Researcher: The surface to cover is one face of the epsilon chain of bacterial ATP synthase. It is mostly strands, where greasy patches alternate with polar ones, and a helix with acidic side chains runs along one edge. The binder is a small three-helix protein of 65 residues.
The target sequence: MTDRFLLSVLTPDTKIFDGSVDHVAVSGDQGEFGVLPGHYPYITAVRPGALSLETKDGKQVWAVGPGFAQVAAEKVSIVVSSCRPVADIDVEASKQALAQAEKVLLDASPGDSEYADAEIEAAIALGEIVAAERLQG
The starting binder: MDYKKEFIKLYVKIALYYDLFDEDGKYTEEEHEEEGIKLVSDFTEEQLIEQYRNALRIIRLIEKQ

The two are predicted to dock like this:
Amino acid sequence: MTDRFLLSVLTPDTKIFDGSVDHVAVSGDQGEFGVLPGHYPYITAVRPGALSLETKDGKQVWAVGPGFAQVAAEKVSIVVSSCRPVADIDVEASKQALAQAEKVLLDASPGDSEYADAEIEAAIALGEIVAAERLQG
Amino acid sequence: MDYKKEFIKLYVKIALYYDLFDEDGKYTEEEHEEEGIKLVSDFTEEQLIEQYRNALRIIRLIEKQ
Repeated sequence: MTDRFLLSVLTPDTKIFDGSVDHVAVSGDQGEFGVLPGHYPYITAVRPGALSLETKDGKQVWAVGPGFAQVAAEKVSIVVSSCRPVADIDVEASKQALAQAEKVLLDASPGDSEYADAEIEAAIALGEIVAAERLQG
Repeated sequence: MDYKKEFIKLYVKIALYYDLFDEDGKYTEEEHEEEGIKLVSDFTEEQLIEQYRNALRIIRLIEKQ
């Protein structure tokens, strides 16, 4: 296992985390995977779901919407549409938000701003549900 | 649509907004564009479309603030 590396977790609103970690894992196309800095820079997709990180002070778990992880030689930057502590999530409220967004998606045209907003809202709600349910098992 | 070209445009906006890759000083717009070209070189068409959509989501949220 490598030494600590720098991690930033960023949303459009604010920087959620900026510091040294032992480990970070995100949801991708094939399930949860760890992200490490590497020789070649790259970007990989982050699916709605859990983001977990480990520091010397312990483990933290967040619910994230879609985004990407940008990996450099000594730093990982994770840019996501939303990021909330999993402990703050009300799963039933998230399920209601998802259902409401899905209703809008059925009725709106894909070119409409209402469709774009609902798509983002659905993805964020899905990330909250997935993250909370994975933690509870 | 040319997803590679369009994704690189959005990536540069996001990279400038967050100062991505910029460890010692600010990258220029041209330097971010060069990094974007490198980053997409191995993408499949499906990865390009997915990353383009992710970039659009991020940009839309940034612009709504």
What do the answers here rest on?

Modeller: On a structure prediction model alone. Nobody has measured binding, so both the contacts and the effects are computed. Each variant is compared with the running best, and its change is kept only if the variant is predicted to do better.

Researcher: Val40 sits in the binder's helix 2. In what direction, if any, would Val40→Thr move binding to the target?

Modeller: Upward, and by a large predicted margin, so Thr40 enters the running best. The contacts don't explain it. Neither Val40 nor Thr40 has a lasting contact with the target. The change trades a greasy side chain for a polar one of similar size, but how that helps stays open.

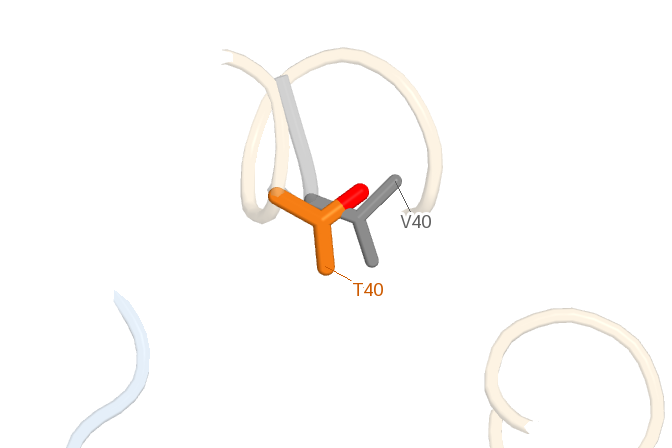
Val40→Thr, with the old side chain in gray and the new one in orange; no residue of the target, which is coloured blue in these close-ups, is near enough to be drawn. Only one of the repeated predictions is pictured each time, with dashes for its possible hydrogen bonds; the text goes by what most predictions agree on, which may be fewer bonds.

Researcher: Next, Phe21, in the loop after helix 1. After Phe21→Trp, does the binder bind the target more or less avidly?

Modeller: Apparently neither; predicted binding is about level, and Phe21 stays. Trp21 rests against the same target residues as Phe21 does: Pro41, Gln70 and Ala72. The binder's Tyr11 also gains a hydrogen bond to the target's Gln70, with no visible benefit. One large aromatic ring probably does much the same job here as another.

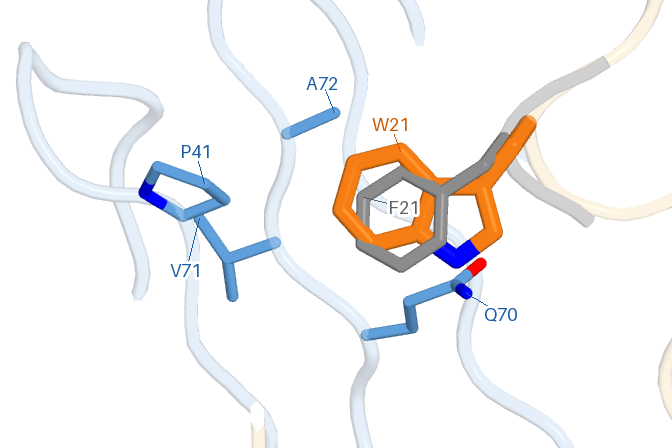
Phe21→Trp beside the target's Pro41, Gln70, Val71 and Ala72.

Researcher: Tyr18 lies near the end of helix 1. Predict the outcome of Tyr18→Ala on complex formation with the target.

Modeller: Complex formation is predicted to be strongly disfavoured, so Tyr18 stays. Its ring lies against the target's Leu10 and Val79, and its side chain hydrogen-bonds to the backbone of Thr11. Ala18 keeps only a faint touch on Leu10. The modelled pose also shifts: Leu20 leaves Phe68, Arg57 loses its salt bridge with Glu119, and Ile58 leaves Val80. Alanine is likely too small, and has no polar group in its side chain, to replace either role of the tyrosine.

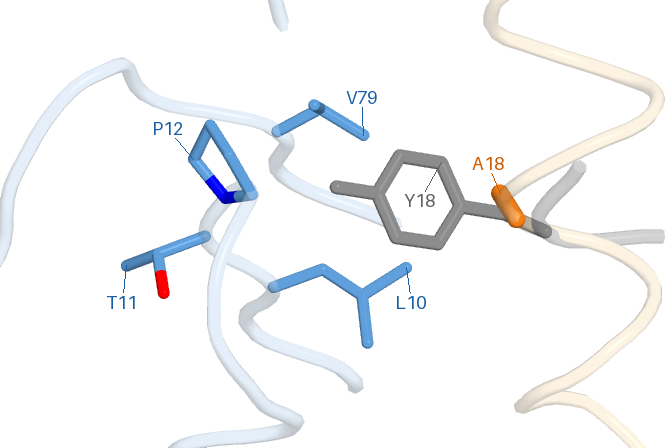
Tyr18→Ala near the target's Leu10, Thr11, Pro12 and Val79.

Researcher: Leu20 is in the loop just after that helix. Does the Leu20→Ala variant lose or gain affinity relative to the running best?

Modeller: It loses affinity, by prediction, and Leu20 is retained. Leucine sits against the target's Phe68, while Ala20 has no lasting contact. Tyr11 and Tyr17 pick up contacts with Gln70 and Pro12, but Arg53 loses its salt bridge with Glu119 and Gln65 its hydrogen bond to Asp13. The lost greasy contact with Phe68 is a plausible part of the cost.

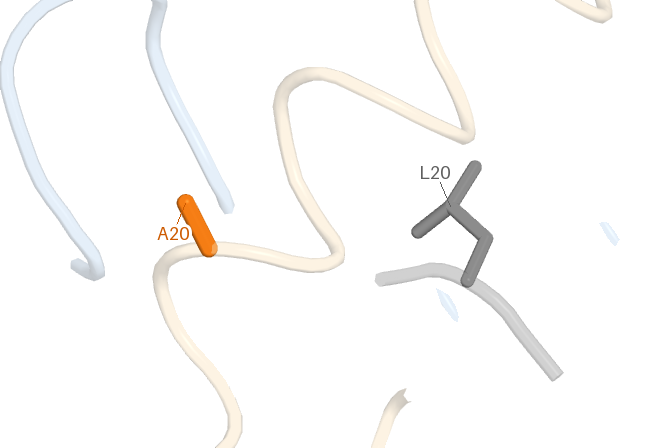
Leu20→Ala, with the old binder laid onto the new pose; no target residue is near enough to be drawn.

Researcher: Asn54 is in helix 3. In what direction, if any, would Asn54→Gln move binding to the target?

Modeller: Downward, with a large predicted loss, so Asn54 remains. Yet the local contacts look fuller. Asn54 hydrogen-bonds to the backbone of the target's Gly67 and rests against that residue; Gln54 does both, adds a hydrogen bond to the backbone of Val46, and touches Pro66. Elsewhere, Tyr11 leaves Ile43 and Arg53 loses its salt bridge with Glu119. Glutamine has the same amide on a longer chain, and that extra length may fit poorly, though the contacts alone don't settle it.

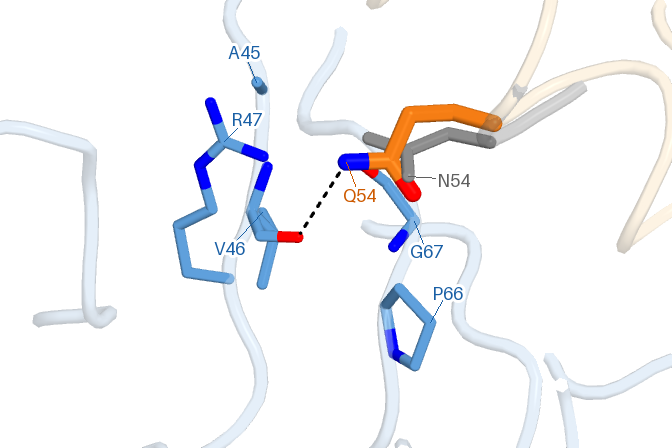
Asn54→Gln against the target's Ala45, Val46, Arg47, Pro66 and Gly67.

Researcher: Back to the loop. After Phe21→Gly, does the binder bind the target more or less avidly?

Modeller: Apparently neither; the model puts it level with the running best, which keeps Phe21. Glycine gives up the contacts with the target's Pro41 and Ala72 and leaves only a light touch on Gln70. Since removing the whole ring costs nothing visible, the ring's contacts probably contribute little.

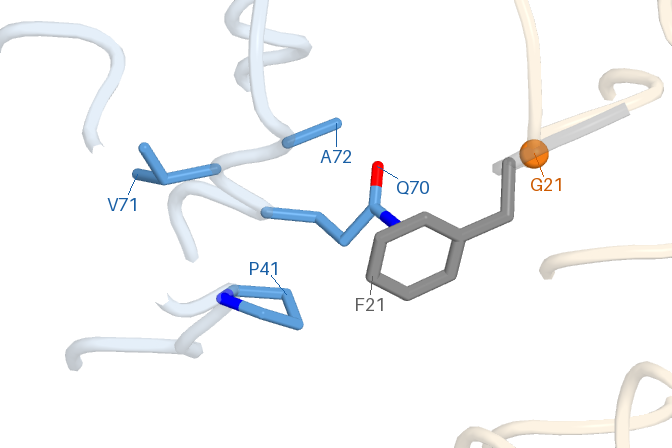
Phe21→Gly near the target's Pro41, Gln70, Val71 and Ala72.

Researcher: Arg57 is in helix 3. Predict the outcome of Arg57→Lys on complex formation with the target.

Modeller: Predicted to leave complex formation about unaffected; Arg57 stays. Arginine touches the target's Pro66 and Ile120 and forms a salt bridge with Glu119. Lys57 still lies against all three, though the salt bridge is no longer seen. Keeping a positive charge beside Glu119 is probably enough.

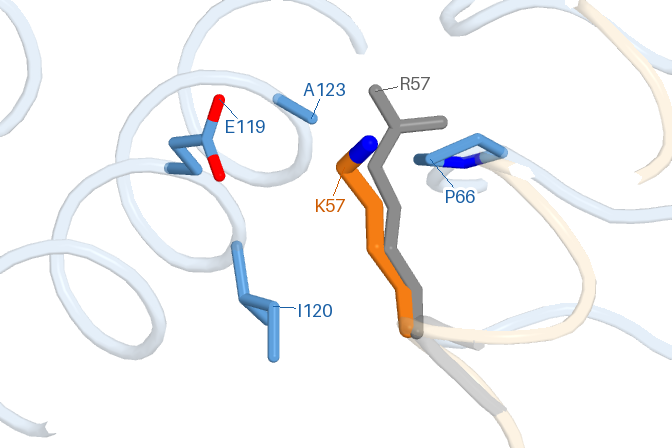
Arg57→Lys near the target's Pro66, Glu119, Ile120 and Ala123.

Researcher: Does the Leu20→Met variant lose or gain affinity relative to the running best?

Modeller: It loses affinity, according to the model, so Leu20 holds its place. Methionine is also greasy, but it lies against the target's Gln70 instead of Phe68. Tyr17 gains a hydrogen bond to the backbone of Pro12, which doesn't make up the difference. Trading a greasy neighbour for a polar one may be why.

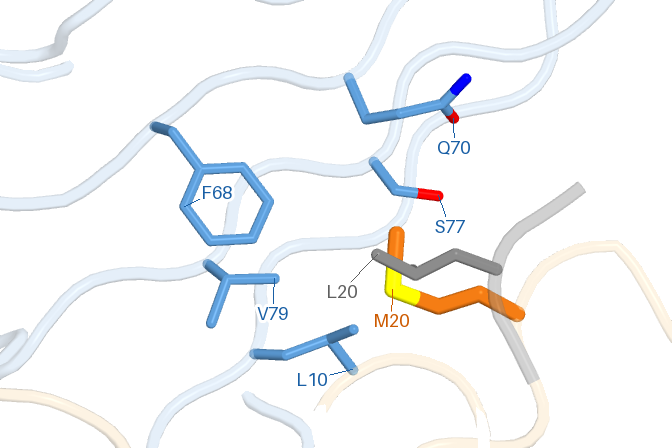
Leu20→Met among the target's Leu10, Phe68, Gln70, Ser77 and Val79.

Researcher: And a charge there? In what direction, if any, would Leu20→Arg move binding to the target?

Modeller: Downward, and the predicted loss is large; Leu20 stays. Arg20 leaves Phe68 and only grazes the target's Pro12. Tyr11 moves from Ile43 to Gln70, and Gln65 loses its hydrogen bond to Asp13. A charged side chain is a poor substitute for a greasy one beside Phe68, which likely contributes.

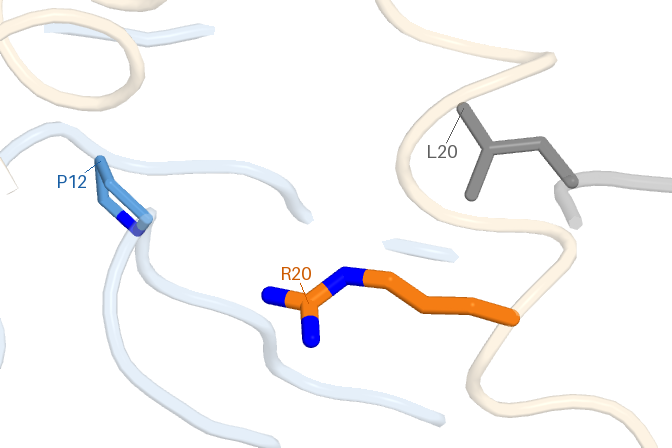
Leu20→Arg near the target's Pro12, with the old binder laid onto the new pose.

Researcher: Ile62 is near the end of helix 3. After Ile62→Thr, does the binder bind the target more or less avidly?

Modeller: Less avidly, it seems from the prediction, and Ile62 is kept. Both side chains rest against the target's Pro12, and Tyr11 even gains a hydrogen bond to Gln70. The difference may lie in quality: threonine is more polar and offers proline less greasy surface.

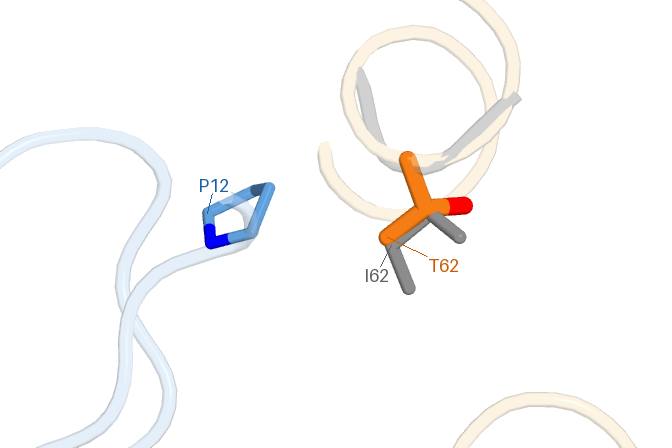
Ile62→Thr beside the target's Pro12.

Researcher: Lys64 follows in the same helix. Predict the outcome of Lys64→Arg on complex formation with the target.

Modeller: Complex formation is predicted to stay about as it is, so Lys64 remains. Either side chain makes a salt bridge with the target's Asp117. Arg53 loses its own with Glu119, without a visible penalty. The positive charge appears to matter more than which residue carries it.

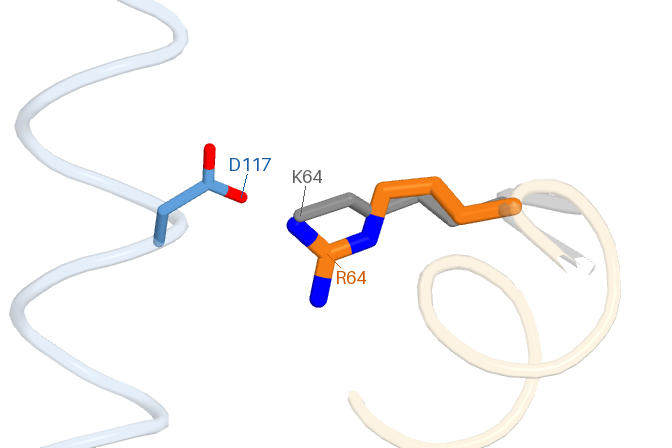
Lys64→Arg facing the target's Asp117.

Researcher: Does the Leu20→Tyr variant lose or gain affinity relative to the running best?

Modeller: It loses affinity, and heavily, in the prediction; Leu20 stays. Tyr20 has no lasting contact with the target, so the one with Phe68 is gone. Tyr11 and Tyr17 gain contacts with Gln70 and Pro12, while Arg53 and Gln65 lose theirs with Glu119 and Asp13. The bulky ring probably doesn't fit where leucine does.

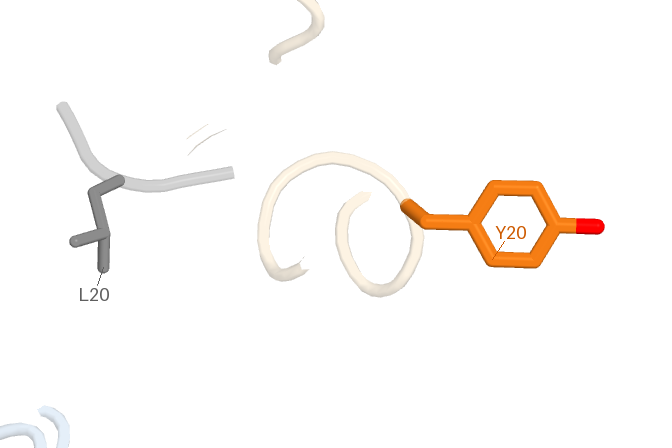
Leu20→Tyr, with the old binder laid onto the new pose; no target residue is near enough to be drawn.

Researcher: Gln51 is in helix 3. In what direction, if any, would Gln51→Met move binding to the target?

Modeller: Upward, a plain predicted gain, and Met51 joins Thr40 in the running best. Gln51 touches only the target's Ala45; Met51 reaches Ile43, Ala45 and Phe68. Ile58 shifts from Val80 and Ser81 towards Phe68, Asn54 gains a hydrogen bond to the backbone of Val46, and Gln65 loses the one to Asp13. A greasy side chain suits this greasy patch better than a polar one, which likely helps.

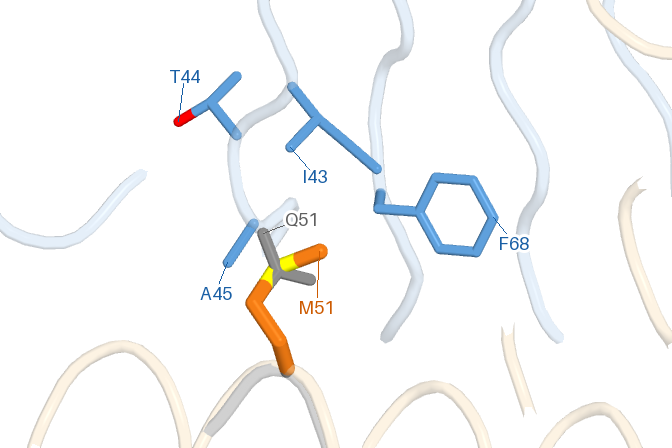
Gln51→Met over the target's Ile43, Thr44, Ala45 and Phe68.

Researcher: With Met51 in place, after Leu20→Thr, does the binder bind the target more or less avidly?

Modeller: Apparently neither; predicted binding is about the same, and Leu20 stays. Leucine now touches the target's Phe68, Gln70 and Val79. Thr20 gives these up, and its backbone hydrogen-bonds to Lys75. Phe21 turns from Pro41 and Ala72 to Phe68, which may offset part of the loss. Why threonine is tolerated when alanine isn't remains unclear, especially as alanine is tried without Met51.

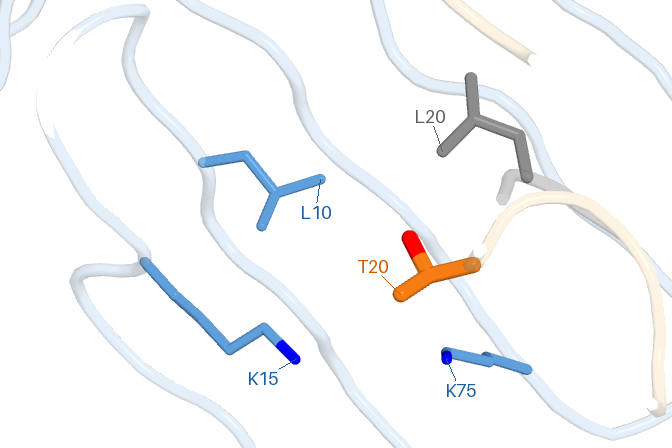
Leu20→Thr near the target's Leu10, Lys15 and Lys75, with the old binder laid onto the new pose.

Researcher: Leu39 is in helix 2. Predict the outcome of Leu39→Trp on complex formation with the target.

Modeller: Complex formation is predicted to be disfavoured, so Leu39 is retained. Trp39 keeps leucine's contacts with the target's Tyr42 and Ile43 but exchanges Pro41 for Val71. Nearby, Leu20 leaves Gln70 and Phe21 leaves Pro41. The larger side chain may be crowding its neighbours.

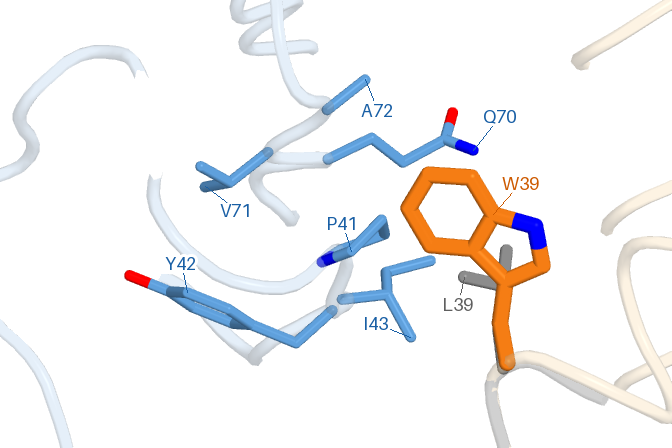
Leu39→Trp near the target's Pro41, Tyr42, Ile43, Gln70, Val71 and Ala72.

Researcher: Glu35 is also in helix 2. Does the Glu35→Leu variant lose or gain affinity relative to the running best?

Modeller: Neither, to any clear degree, in the prediction; Glu35 stays. Neither side chain has a lasting contact with the target. Leu20 drops its contacts with Phe68 and Gln70, and Phe21 its contact with Pro41, yet the outcome barely moves. The position probably lies too far out to count for much.

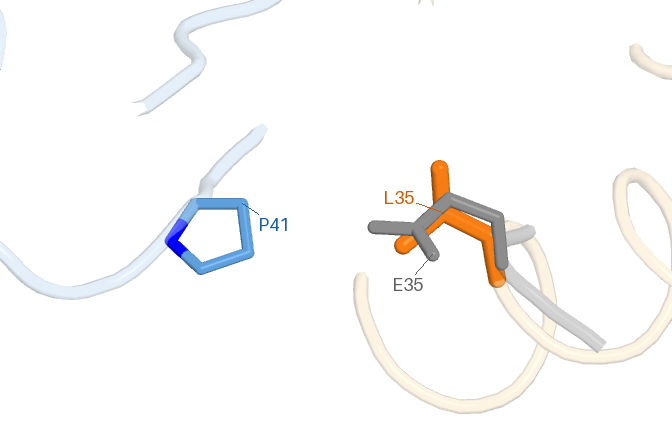
Glu35→Leu, with the target's Pro41 nearby.

Researcher: Returning to the loop, in what direction, if any, would Phe21→Asn move binding to the target?

Modeller: Upward, a plain gain by prediction, so Asn21 enters the running best. The ring's contacts with the target's Pro41, Gln70 and Ala72 give way to a hydrogen bond with Gln70. Leu39 now touches Gln70 too, while Leu20 leaves it. A small polar side chain probably suits polar Gln70 better than a ring does.

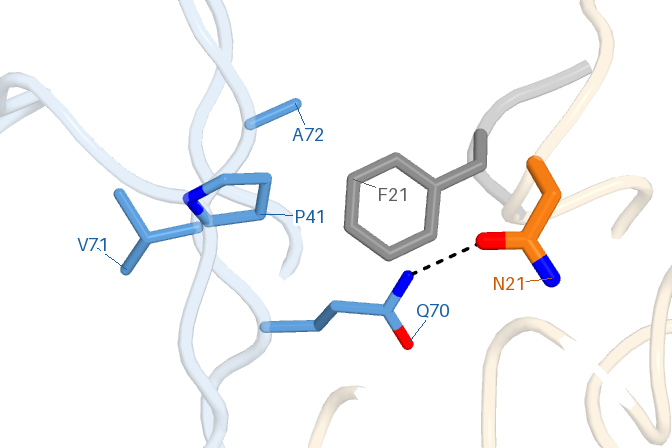
Phe21→Asn near the target's Pro41, Gln70, Val71 and Ala72.

Researcher: After Glu35→Lys, does the binder bind the target more or less avidly?

Modeller: Apparently neither; the predicted difference is negligible, and Glu35 stays. Glutamate only grazes the target's Pro41, and lysine grazes Pro41 and Gln70. With so little contact either way, even reversing the charge seems to matter little.

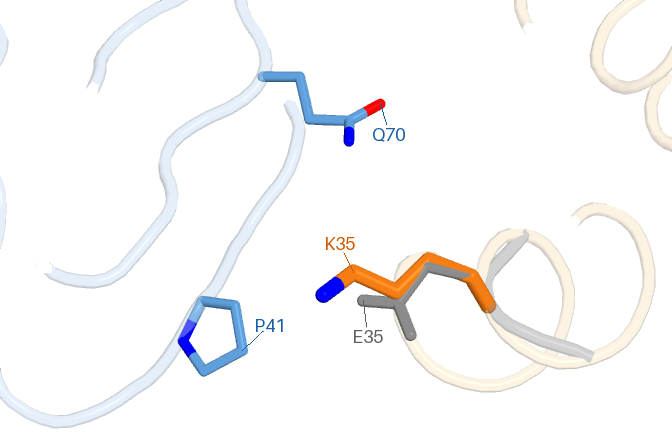
Glu35→Lys near the target's Pro41 and Gln70.

Researcher: Which sequence is the best overall, then?

Modeller: The one that combines Val40→Thr + Gln51→Met + Phe21→Asn. It is predicted to bind far better than the starting binder, and its modelled interface is confident.
The final binder: MDYKKEFIKLYVKIALYYDLNDEDGKYTEEEHEEEGIKLTSDFTEEQLIEMYRNALRIIRLIEKQ

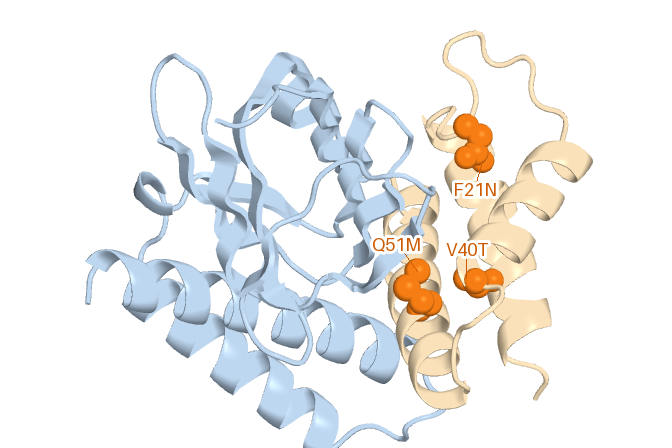
The whole final complex, with the target in pale blue, the binder in pale orange and the side chains that differ from the start as orange spheres.

Researcher: What does this target want from a binder?

Modeller: The predictions favor greasy side chains over the strands, and the right size matters as much as greasiness. Leu39 does better than tryptophan, Ile62 better than threonine against Pro12, and Met51 better than glutamine over Ile43, Ala45 and Phe68. At position 20 leucine is the safe choice: alanine and methionine cost binding, arginine and tyrosine cost more, and threonine is tolerated only in a variant that already has Met51.

Tyr18 looks essential, though alanine is its only test; it combines a ring against Leu10 and Val79 with a hydrogen bond to the backbone of Thr11. Asn54 should keep its length, since glutamine does much worse despite similar contacts. At position 21, near Gln70, asparagine is favored, while tryptophan and glycine merely match phenylalanine in an earlier background.

Along the acidic helix, positive charge is what counts at positions 57 and 64, facing Glu119 and Asp117, and lysine or arginine serves at either. Arg60, which also pairs with Asp117, is untested. Position 35 is permissive. Thr40 brings a large predicted gain without touching the target, a reminder that contacts don't explain everything.

What to avoid, then, is charge or a bulky ring at position 20, extra length at 54, extra bulk at 39, and the loss of the tyrosine at 18.